# Mutating a nanobody against a DUF4123 protein

The target is a DUF4123 domain-containing protein from Alkalimarinus: MSSLKSDLQLATLVLSETDAFDYLLIDGVKMEPVLQWVYQHIDNPEWYPLYKNTRYQDVLDISPCLVKVSIESDILHLFESELGPKGAAIWLRSPYELEVLGSTLSRLLWITTEDGRYLHYRFYDPTSLSRLMPALTSDECAELYRGTESITWFNAQQQSWQKMTLPKTEAPLPQPSDLVFKPQWLDALLTANE

The starting binder is a nanobody: EVQLVESGGGLVQAGGSLRLSCAASGSTFSSEIRRWYRQAPGKQRELVASIRSSGSTYYVDSVKGRFTISRDNAENTLYLQMNSLKPEDTAVYYCWDLVSYDFLEFYWGQGTQVTVSS

The two are predicted to dock like this:
Amino acid sequence: MSSLKSDLQLATLVLSETDAFDYLLIDGVKMEPVLQWVYQHIDNPEWYPLYKNTRYQDVLDISPCLVKVSIESDILHLFESELGPKGAAIWLRSPYELEVLGSTLSRLLWITTEDGRYLHYRFYDPTSLSRLMPALTSDECAELYRGTESITWFNAQQQSWQKMTLPKTEAPLPQPSDLVFKPQWLDALLTANE
Amino acid sequence: EVQLVESGGGLVQAGGSLRLSCAASGSTFSSEIRRWYRQAPGKQRELVASIRSSGSTYYVDSVKGRFTISRDNAENTLYLQMNSLKPEDTAVYYCWDLVSYDFLEFYWGQGTQVTVSS
């Protein structure tokens, strides 16, 4: 359980000076059932299941679920004490509204390998984030995660909170398209399973 | 490639019982989550029950206390014991197996019909 200093550090870590919205992205497999948790803790919740309008439409109940939140709510404490350390959620800031951000993030869910295989990628998994981020250049990070201002997650191996902030850009929000992963990105994700 | 085959469906009177089985074949030894779904004519497929590798279970409200999900990892088989059956339980029941959490790889069974008559 975090101390008072840890709570203050997390609140500072997720803050930004920009006018942006706060979101929680909850892993629907680790938080079964995710919508039960959402409706128990948030009055009149606004949420978007990333599997909406995708090939996984038939299993929306395990979808990663993007939920609009407020840093002034009890949700930040639950993220710090439960969801983050369990690897069940990450915190996002974005200037975009829920449906725009959700549909943009959905493009990250599927990747193509060099040999043409089509795989589901859990970009919202804190372990995957901790492995992939160091393997990306600044330009690659901006291309992959455009639409987000920052991502905050708990690195269980280091027992620390980590944050990625995207460089500011004037480029338009990318259109949904299939992602093709470079071999070194895939290698970074896979080597930790050894 | 994993194949899931359901069995144990059929016609039963209201108040009766059925036990569904789902045999998994292929390289599946132990899966993170295994589930039963059902689909009545003209309706969306809905979750019925879920069991994790830890043994933790989840049931939708409409079946709590009447249905029991269990798994036998040695036989690579999933079960659904259905008691106190009602006409509204009539549906095709599907087995579902999440074989890889890392890549969200899952498979559906072909389904088995359960019909509950009054």
């Amino acid at each position: 359980m975090s101390s008072l200093k840890s709570d203050l550090q997390l609140a500072t870590l997720v803050l930004s000076e920009t006018d942006a919205f706060d979101y929680l992205l909850i892993d629907g497999v680790k938080m079964e059932p995710v919508l039960q948790w959402v409706y128990q803790h948030i009055d009149n919740p606004e949420w978007y299941p990333l599997y909406k309008n995708t090939r996984y439409q038939d299993v929306l109940d395990i979808s990663p679920c993007l939920v609009k939140v407020s840093i002034e709510s009890d949700i930040l404490h639950l993220f710090e004490s439960e969801l983050g350390p369990k690897g069940a959620a990450i915190w996002l800031r974005s200037p975009y509204e829920l449906e725009v951000l959700g549909s943009t993030l959905s493009r990250l869910l599927w990747i193509t390998t060099e040999d043409g295989r089509y795989l589901h990628y859990r970009f919202y998994d804190p372990t995957s984030l901790s492995r992939l981020m160091p393997a990306l250049t600044s330009d690659e990070c901006a291309e992959l995660y455009r639409g987000t201002e920052s991502i905050t997650w708990f690195n269980a191996q280091q027992q620390s909170w980590q944050k990625m902030t995207l460089p500011k850009t004037e480029a338009p929000l990318p259109q949904p398209s299939d992602l093709v992963f470079k071999p070194q990105w895939l290698d970074a994700l896979l080597t930790a399973n050894e | 490639e994993v194949q899931l085959v359901e069995s144990g469906g059929g016609l039963v009177q209201a108040g009766g019982s059925l036990r569904l089985s789902c045999a998994a074949s292929g390289s599946t030894f132990s899966s993170e989550i295994r589930r039963w779904y059902r689909q009545a004519p003209g309706k969306q497929r809905e979750l019925v029950a879920s069991i994790r590798s830890s043994g933790s279970t989840y049931y939708v409200d409409s079946v709590k206390g009447r249905f029991t999900i269990s798994r036998d990892n040695a036989e690579n088989t999933l079960y659904l014991q259905m008691n106190s059956l009602k006409p509204e339980d009539t549906a095709v029941y599907y087995c579902w197996d999440l074989v890889s959490y890392d890549f969200l790889e899952f498979y559906w069974g072909q389904g088995t019909q359960v019909t509950v008559s009054s």

The target site consists mostly of loops, with acidic D27, E32, D58 and D61, basic K30 and R122, aliphatic V29, V59 and I62, and aromatic Y51, Y56 and Y124. A strand contributes H120.

All structures and outcomes here are computed, and none is measured in the laboratory. Residues are numbered sequentially along each chain, not by an antibody scheme, and every mutation is in the binder.

## Round 1

Problem: What does L104M, which swaps a branched CDR3 side chain for a flexible one, do to the starting design?

Solution: Predicted affinity is higher, and this becomes the running best. Like leucine, methionine meets target H120 and R122 and makes a backbone hydrogen bond to target Y56. It also reaches target V29 and I62, which may explain the gain in this setting.

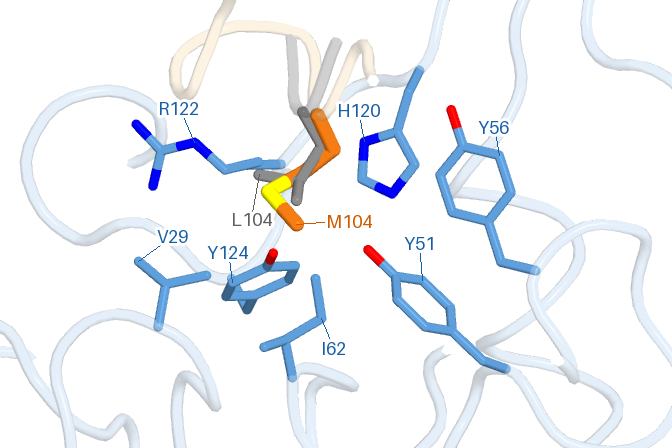
L104M near target V29, Y56, I62, H120 and R122, with the old side chain gray, the new one orange and target residues blue. In every panel, a dashed line is a polar contact in that particular model; the discussion ignores those that don't recur across predictions.

## Round 2

Problem: How does F103L, which removes a CDR3 ring, compare?

Solution: It ranks about the same and is not kept. Phenylalanine rests against target L119, whereas leucine only grazes target Y56, L119 and H120. The ring's contact apparently contributes little.

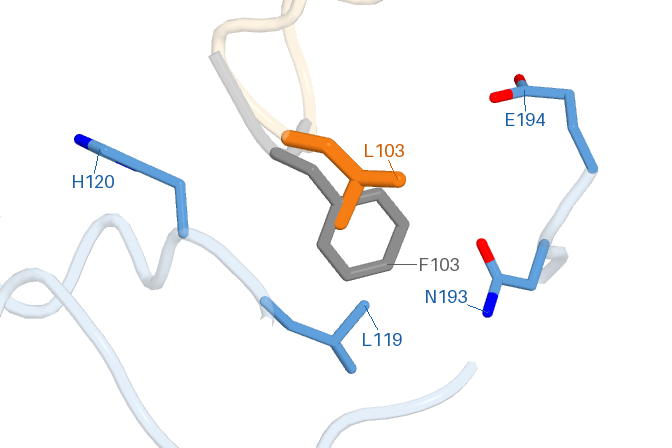
F103L beside target L119 and H120.

## Round 3

Problem: F106Y adds a hydroxyl in CDR3. What follows?

Solution: The predicted effect is positive, so Y106 joins the running best. The ring stays against target Y56 and V59 and adds packing and a hydrogen bond with target D58, whose carboxylate suits a hydroxyl donor. Binder Y101 also trades hydrogen bonds to target R122 for one to Y124, and binder M104 gains target Y51, so the benefit may not be purely local.

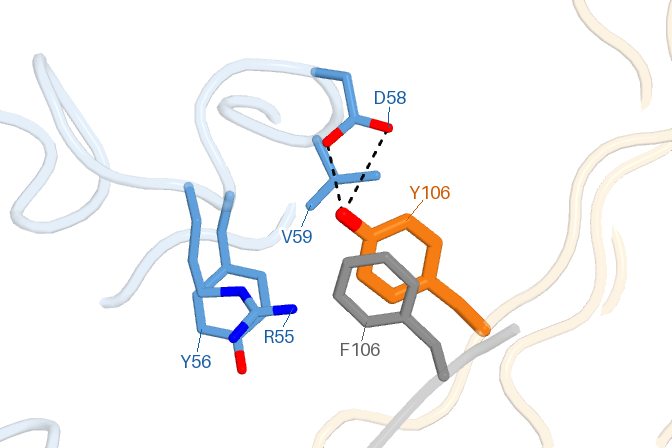
F106Y with target Y56, D58 and V59.

## Round 4

Problem: Does V99I, a small enlargement in CDR3, matter?

Solution: Predicted affinity is essentially unchanged, and V99 stays. Neither side chain makes lasting contact with the target, so the added carbon probably has nothing to engage.

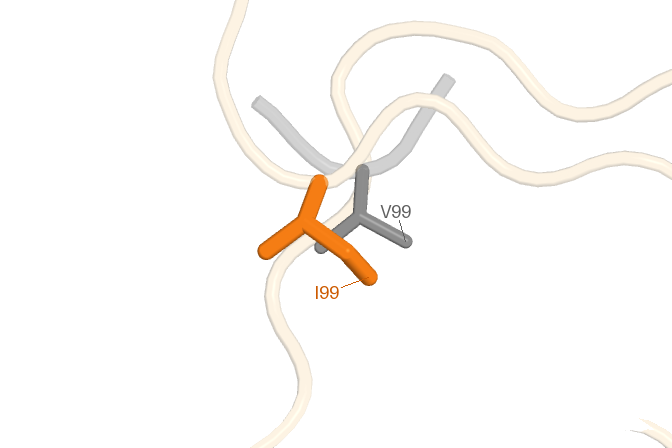
V99I, with no target residue near enough to draw.

## Round 5

Problem: What happens when Y101W puts a larger aromatic in CDR3?

Solution: The design ranks far worse, and Y101 is retained. Tyrosine lies against target D27, V29 and R122 and hydrogen-bonds to D27 and Y124. Tryptophan keeps that packing, adding target K30 and a backbone hydrogen bond to H120, but loses both original bonds. Extra bulk seems a poor substitute for a well-placed polar tip.

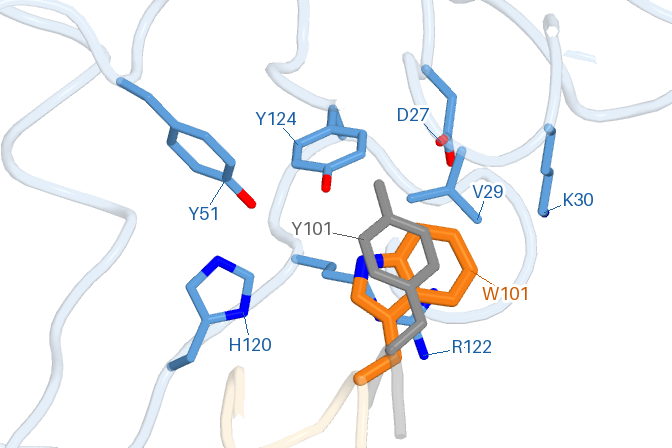
Y101W among target D27, V29, K30, R122 and Y124.

## Round 6

Problem: How does an acid fare at the same position, in Y101E?

Solution: The predicted effect is neutral, so the running best stands. Glutamate preserves the packing against target V29 and R122 and the hydrogen bond to Y124. Its new salt bridge with target R122 may offset repulsion from nearby D27. A ring is evidently not essential here.

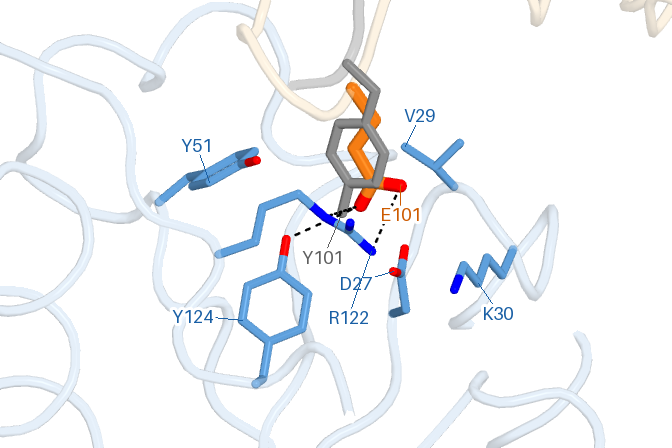
Y101E near target D27, V29, R122 and Y124.

## Round 7

Problem: Y106V replaces a CDR3 ring with a short, branched side chain. How does it rank?

Solution: It ranks far worse and is dropped. Valine still touches target Y56 but loses V59 and D58, hydrogen bond included. Binder Y101 also loses target D27 and V29. Valine is probably too short to span the patch that the ring covers.

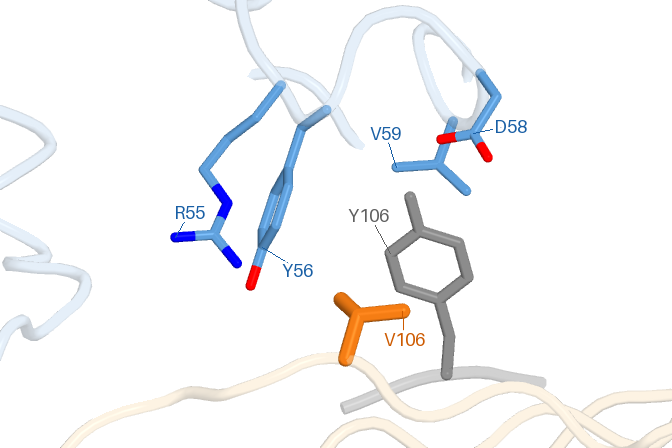
Y106V beside target Y56, D58 and V59.

## Round 8

Problem: What does Y101K, which introduces a basic residue into CDR3, do?

Solution: Predicted affinity is lower, and tyrosine stays. Lysine gives up tyrosine's packing and its bonds to target D27 and Y124, making only a backbone hydrogen bond to target R122. Farther away, binder Y37 and S50 lose their bonds to target D61 and E32. Repulsion from target R122 may be shifting the binder.

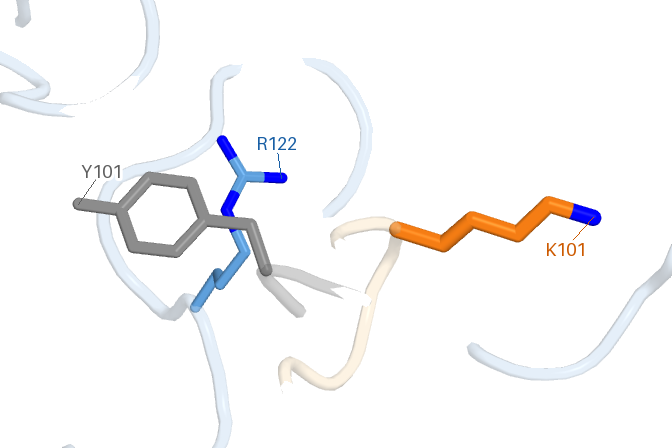
Y101K near target R122, with the old binder laid onto the new pose.

## Round 9

Problem: I33M in CDR1 comes together with F103T in CDR3. What is the result?

Solution: The pair ranks better, and both mutations enter the running best. Binder M33 brushes target V29 and E32, as isoleucine does, and now also I62. Binder position 103 only skims target H120 before and after. These faint contacts do not explain the gain, and neither mutation can be credited alone.

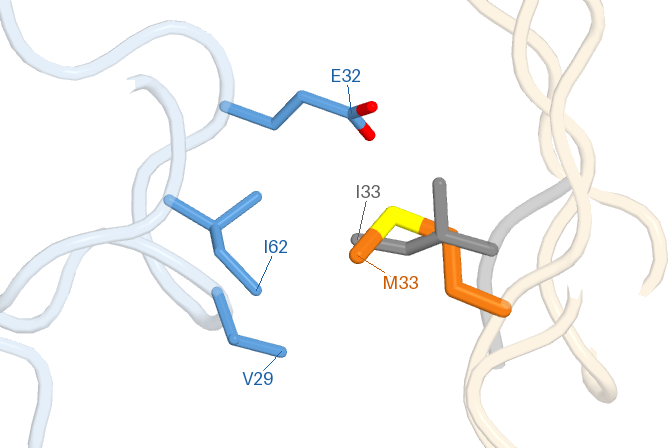
I33M with target V29, E32 and I62.

## Round 10

Problem: How does M104L, restoring the original CDR3 leucine, fare now?

Solution: The ranking hardly moves, so M104 is carried forward. Both side chains sit against target Y51, Y56 and H120. Methionine no longer has the extra V29 and I62 contacts of round 1, suggesting that its advantage depends on the surrounding design.

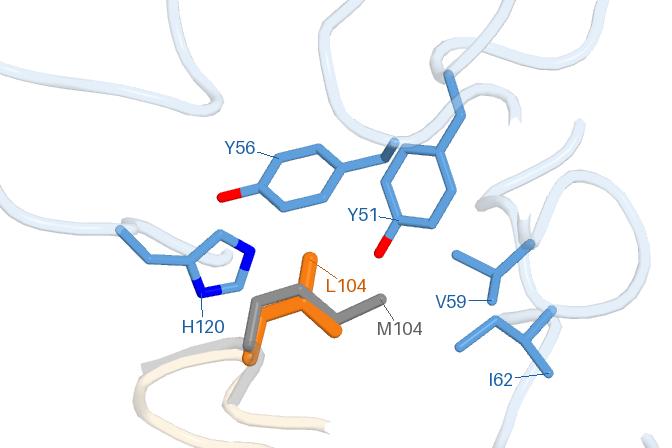
M104L among target Y51, Y56 and H120.

## Round 11

Problem: What comes of combining R35Y in CDR1 with Y58G in CDR2?

Solution: The predicted effect is strongly negative, and neither is kept. Binder R35 forms salt bridges with target E32 and D61. Tyrosine hydrogen-bonds to E32 and touches target I62, but has no charge to pair with either acid. Glycine at binder position 58 removes the ring that rests on target P33. Either loss could matter, and this round cannot separate them.

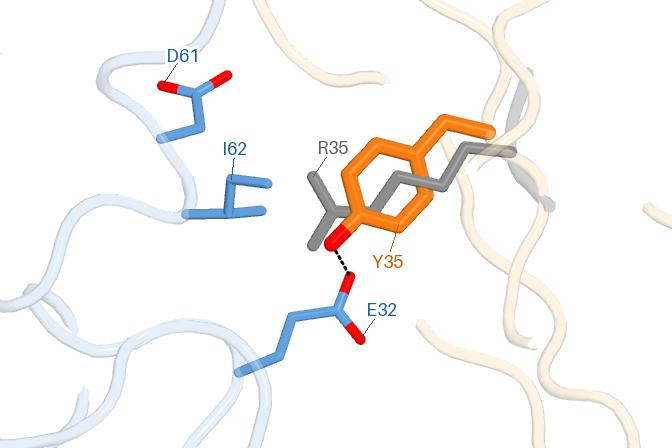
R35Y near target E32, D61 and I62.

## Round 12

Problem: Y101W and Y106F change two CDR3 tyrosines at once. How does the design respond?

Solution: Predicted affinity is much lower, so both tyrosines remain. W101 contacts target K30 and R122 but loses V29 and the bonds to D27 and Y124. F106 keeps target Y56 and V59 but loses D58. The salt bridge from binder D102 to target R122 also disappears. Round 5 makes Y101W a plausible cause, though this pair does not isolate it.

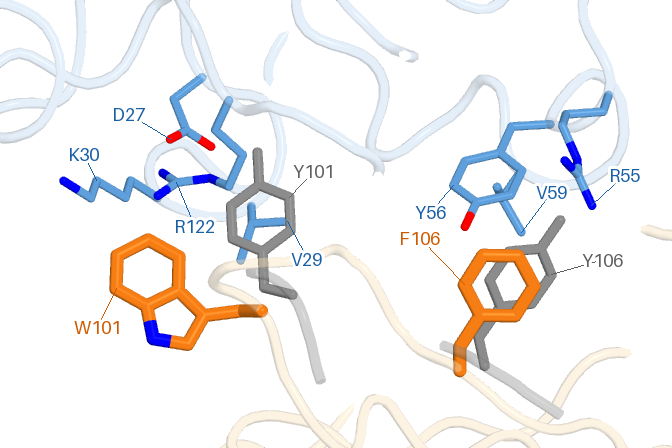
Y101W and Y106F with target D27, K30, Y56, V59 and R122.

## Round 13

Problem: What is the effect of Y106W, which widens this CDR3 ring?

Solution: It ranks far worse and is discarded. Tryptophan contacts target Y56 and V59 but not D58. Binder M104 also loses target Y51 and Y56, and binder Y101 loses its bond to target Y124. The larger ring may disturb how the rest of the loop sits.

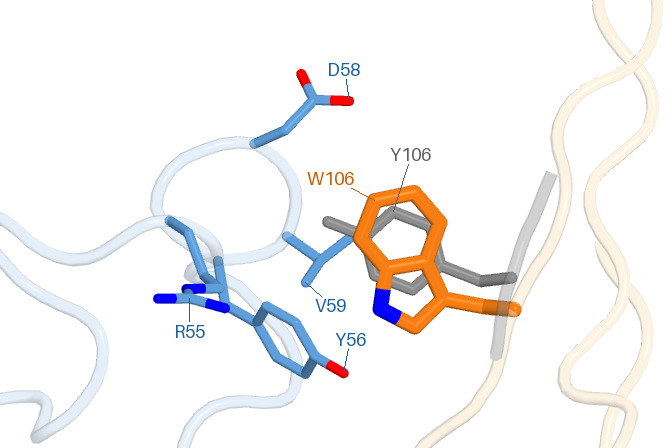
Y106W near target Y56, D58 and V59.

## Round 14

Problem: How does Y106V fare now that the binder carries M33 and T103?

Solution: Again predicted affinity is much lower, and Y106 stays. This time valine keeps target V59 while losing Y56 and D58. Binder W96 loses target V59, and binder W108 loses its bond to target D58. In both backgrounds, valine appears to cover only part of the patch.

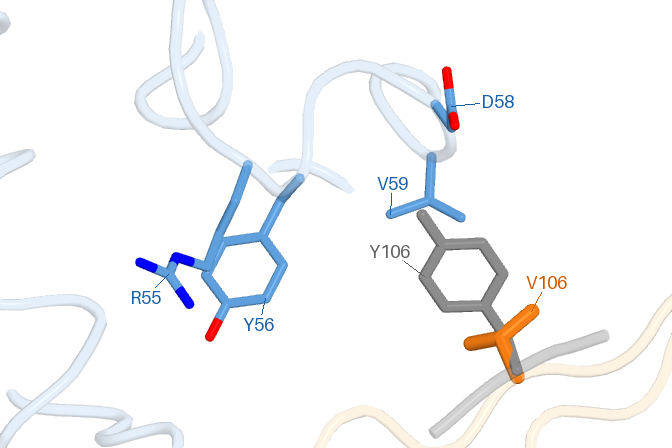
Y106V with target R55, Y56, D58 and V59.

## Round 15

Problem: What does Y106F, removing only the hydroxyl, do on its own?

Solution: It ranks about level, leaving the running best unchanged. Phenylalanine loses target D58 but still spans Y56 and V59. Binder Y101 exchanges its bond to target Y124 for bonds to R122, which may compensate. The hydroxyl's benefit in round 3 thus seems to depend on context, and Y101W is the likelier cause of the drop in round 12.

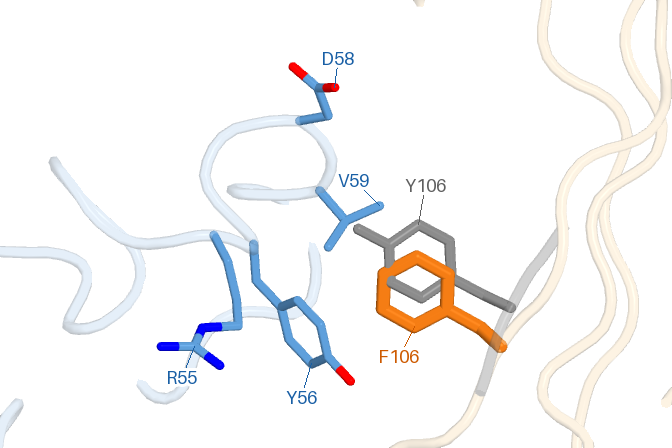
Y106F beside target Y56, D58 and V59.

## The final design and what the target favors

The overall best comes from round 9, carries I33M, F103T, L104M and F106Y, and ranks far better than the start: EVQLVESGGGLVQAGGSLRLSCAASGSTFSSEMRRWYRQAPGKQRELVASIRSSGSTYYVDSVKGRFTISRDNAENTLYLQMNSLKPEDTAVYYCWDLVSYDTMEYYWGQGTQVTVSS

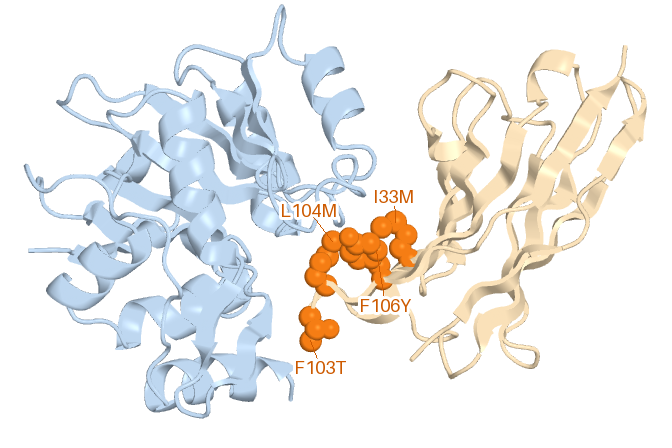
The final complex, with the target pale blue, the binder pale orange and side chains that differ from the start as orange spheres.

In this confidently predicted interface, binder R35 and R52 pair with target E32, and R35 also with D61, supported by hydrogen bonds from binder S50 and Y37. Binder Y58 covers target P33, while binder W96 and L98 meet the target's aliphatic residues. Binder D102 pairs with target R122, and binder W108 bonds to target D58. Of these binder residues, only R35 and Y58 are tested, and only together.

The predictions favor tyrosine at binder position 101, with glutamate tolerated, and a hydrophobic methionine or leucine at 104. At 106 they favor a single aromatic ring spanning target Y56 and V59, with tyrosine matching or beating phenylalanine. M33 and T103 are favored as a pair despite little contact. They disfavor tryptophan or lysine at 101, valine or tryptophan at 106, and R35Y combined with Y58G.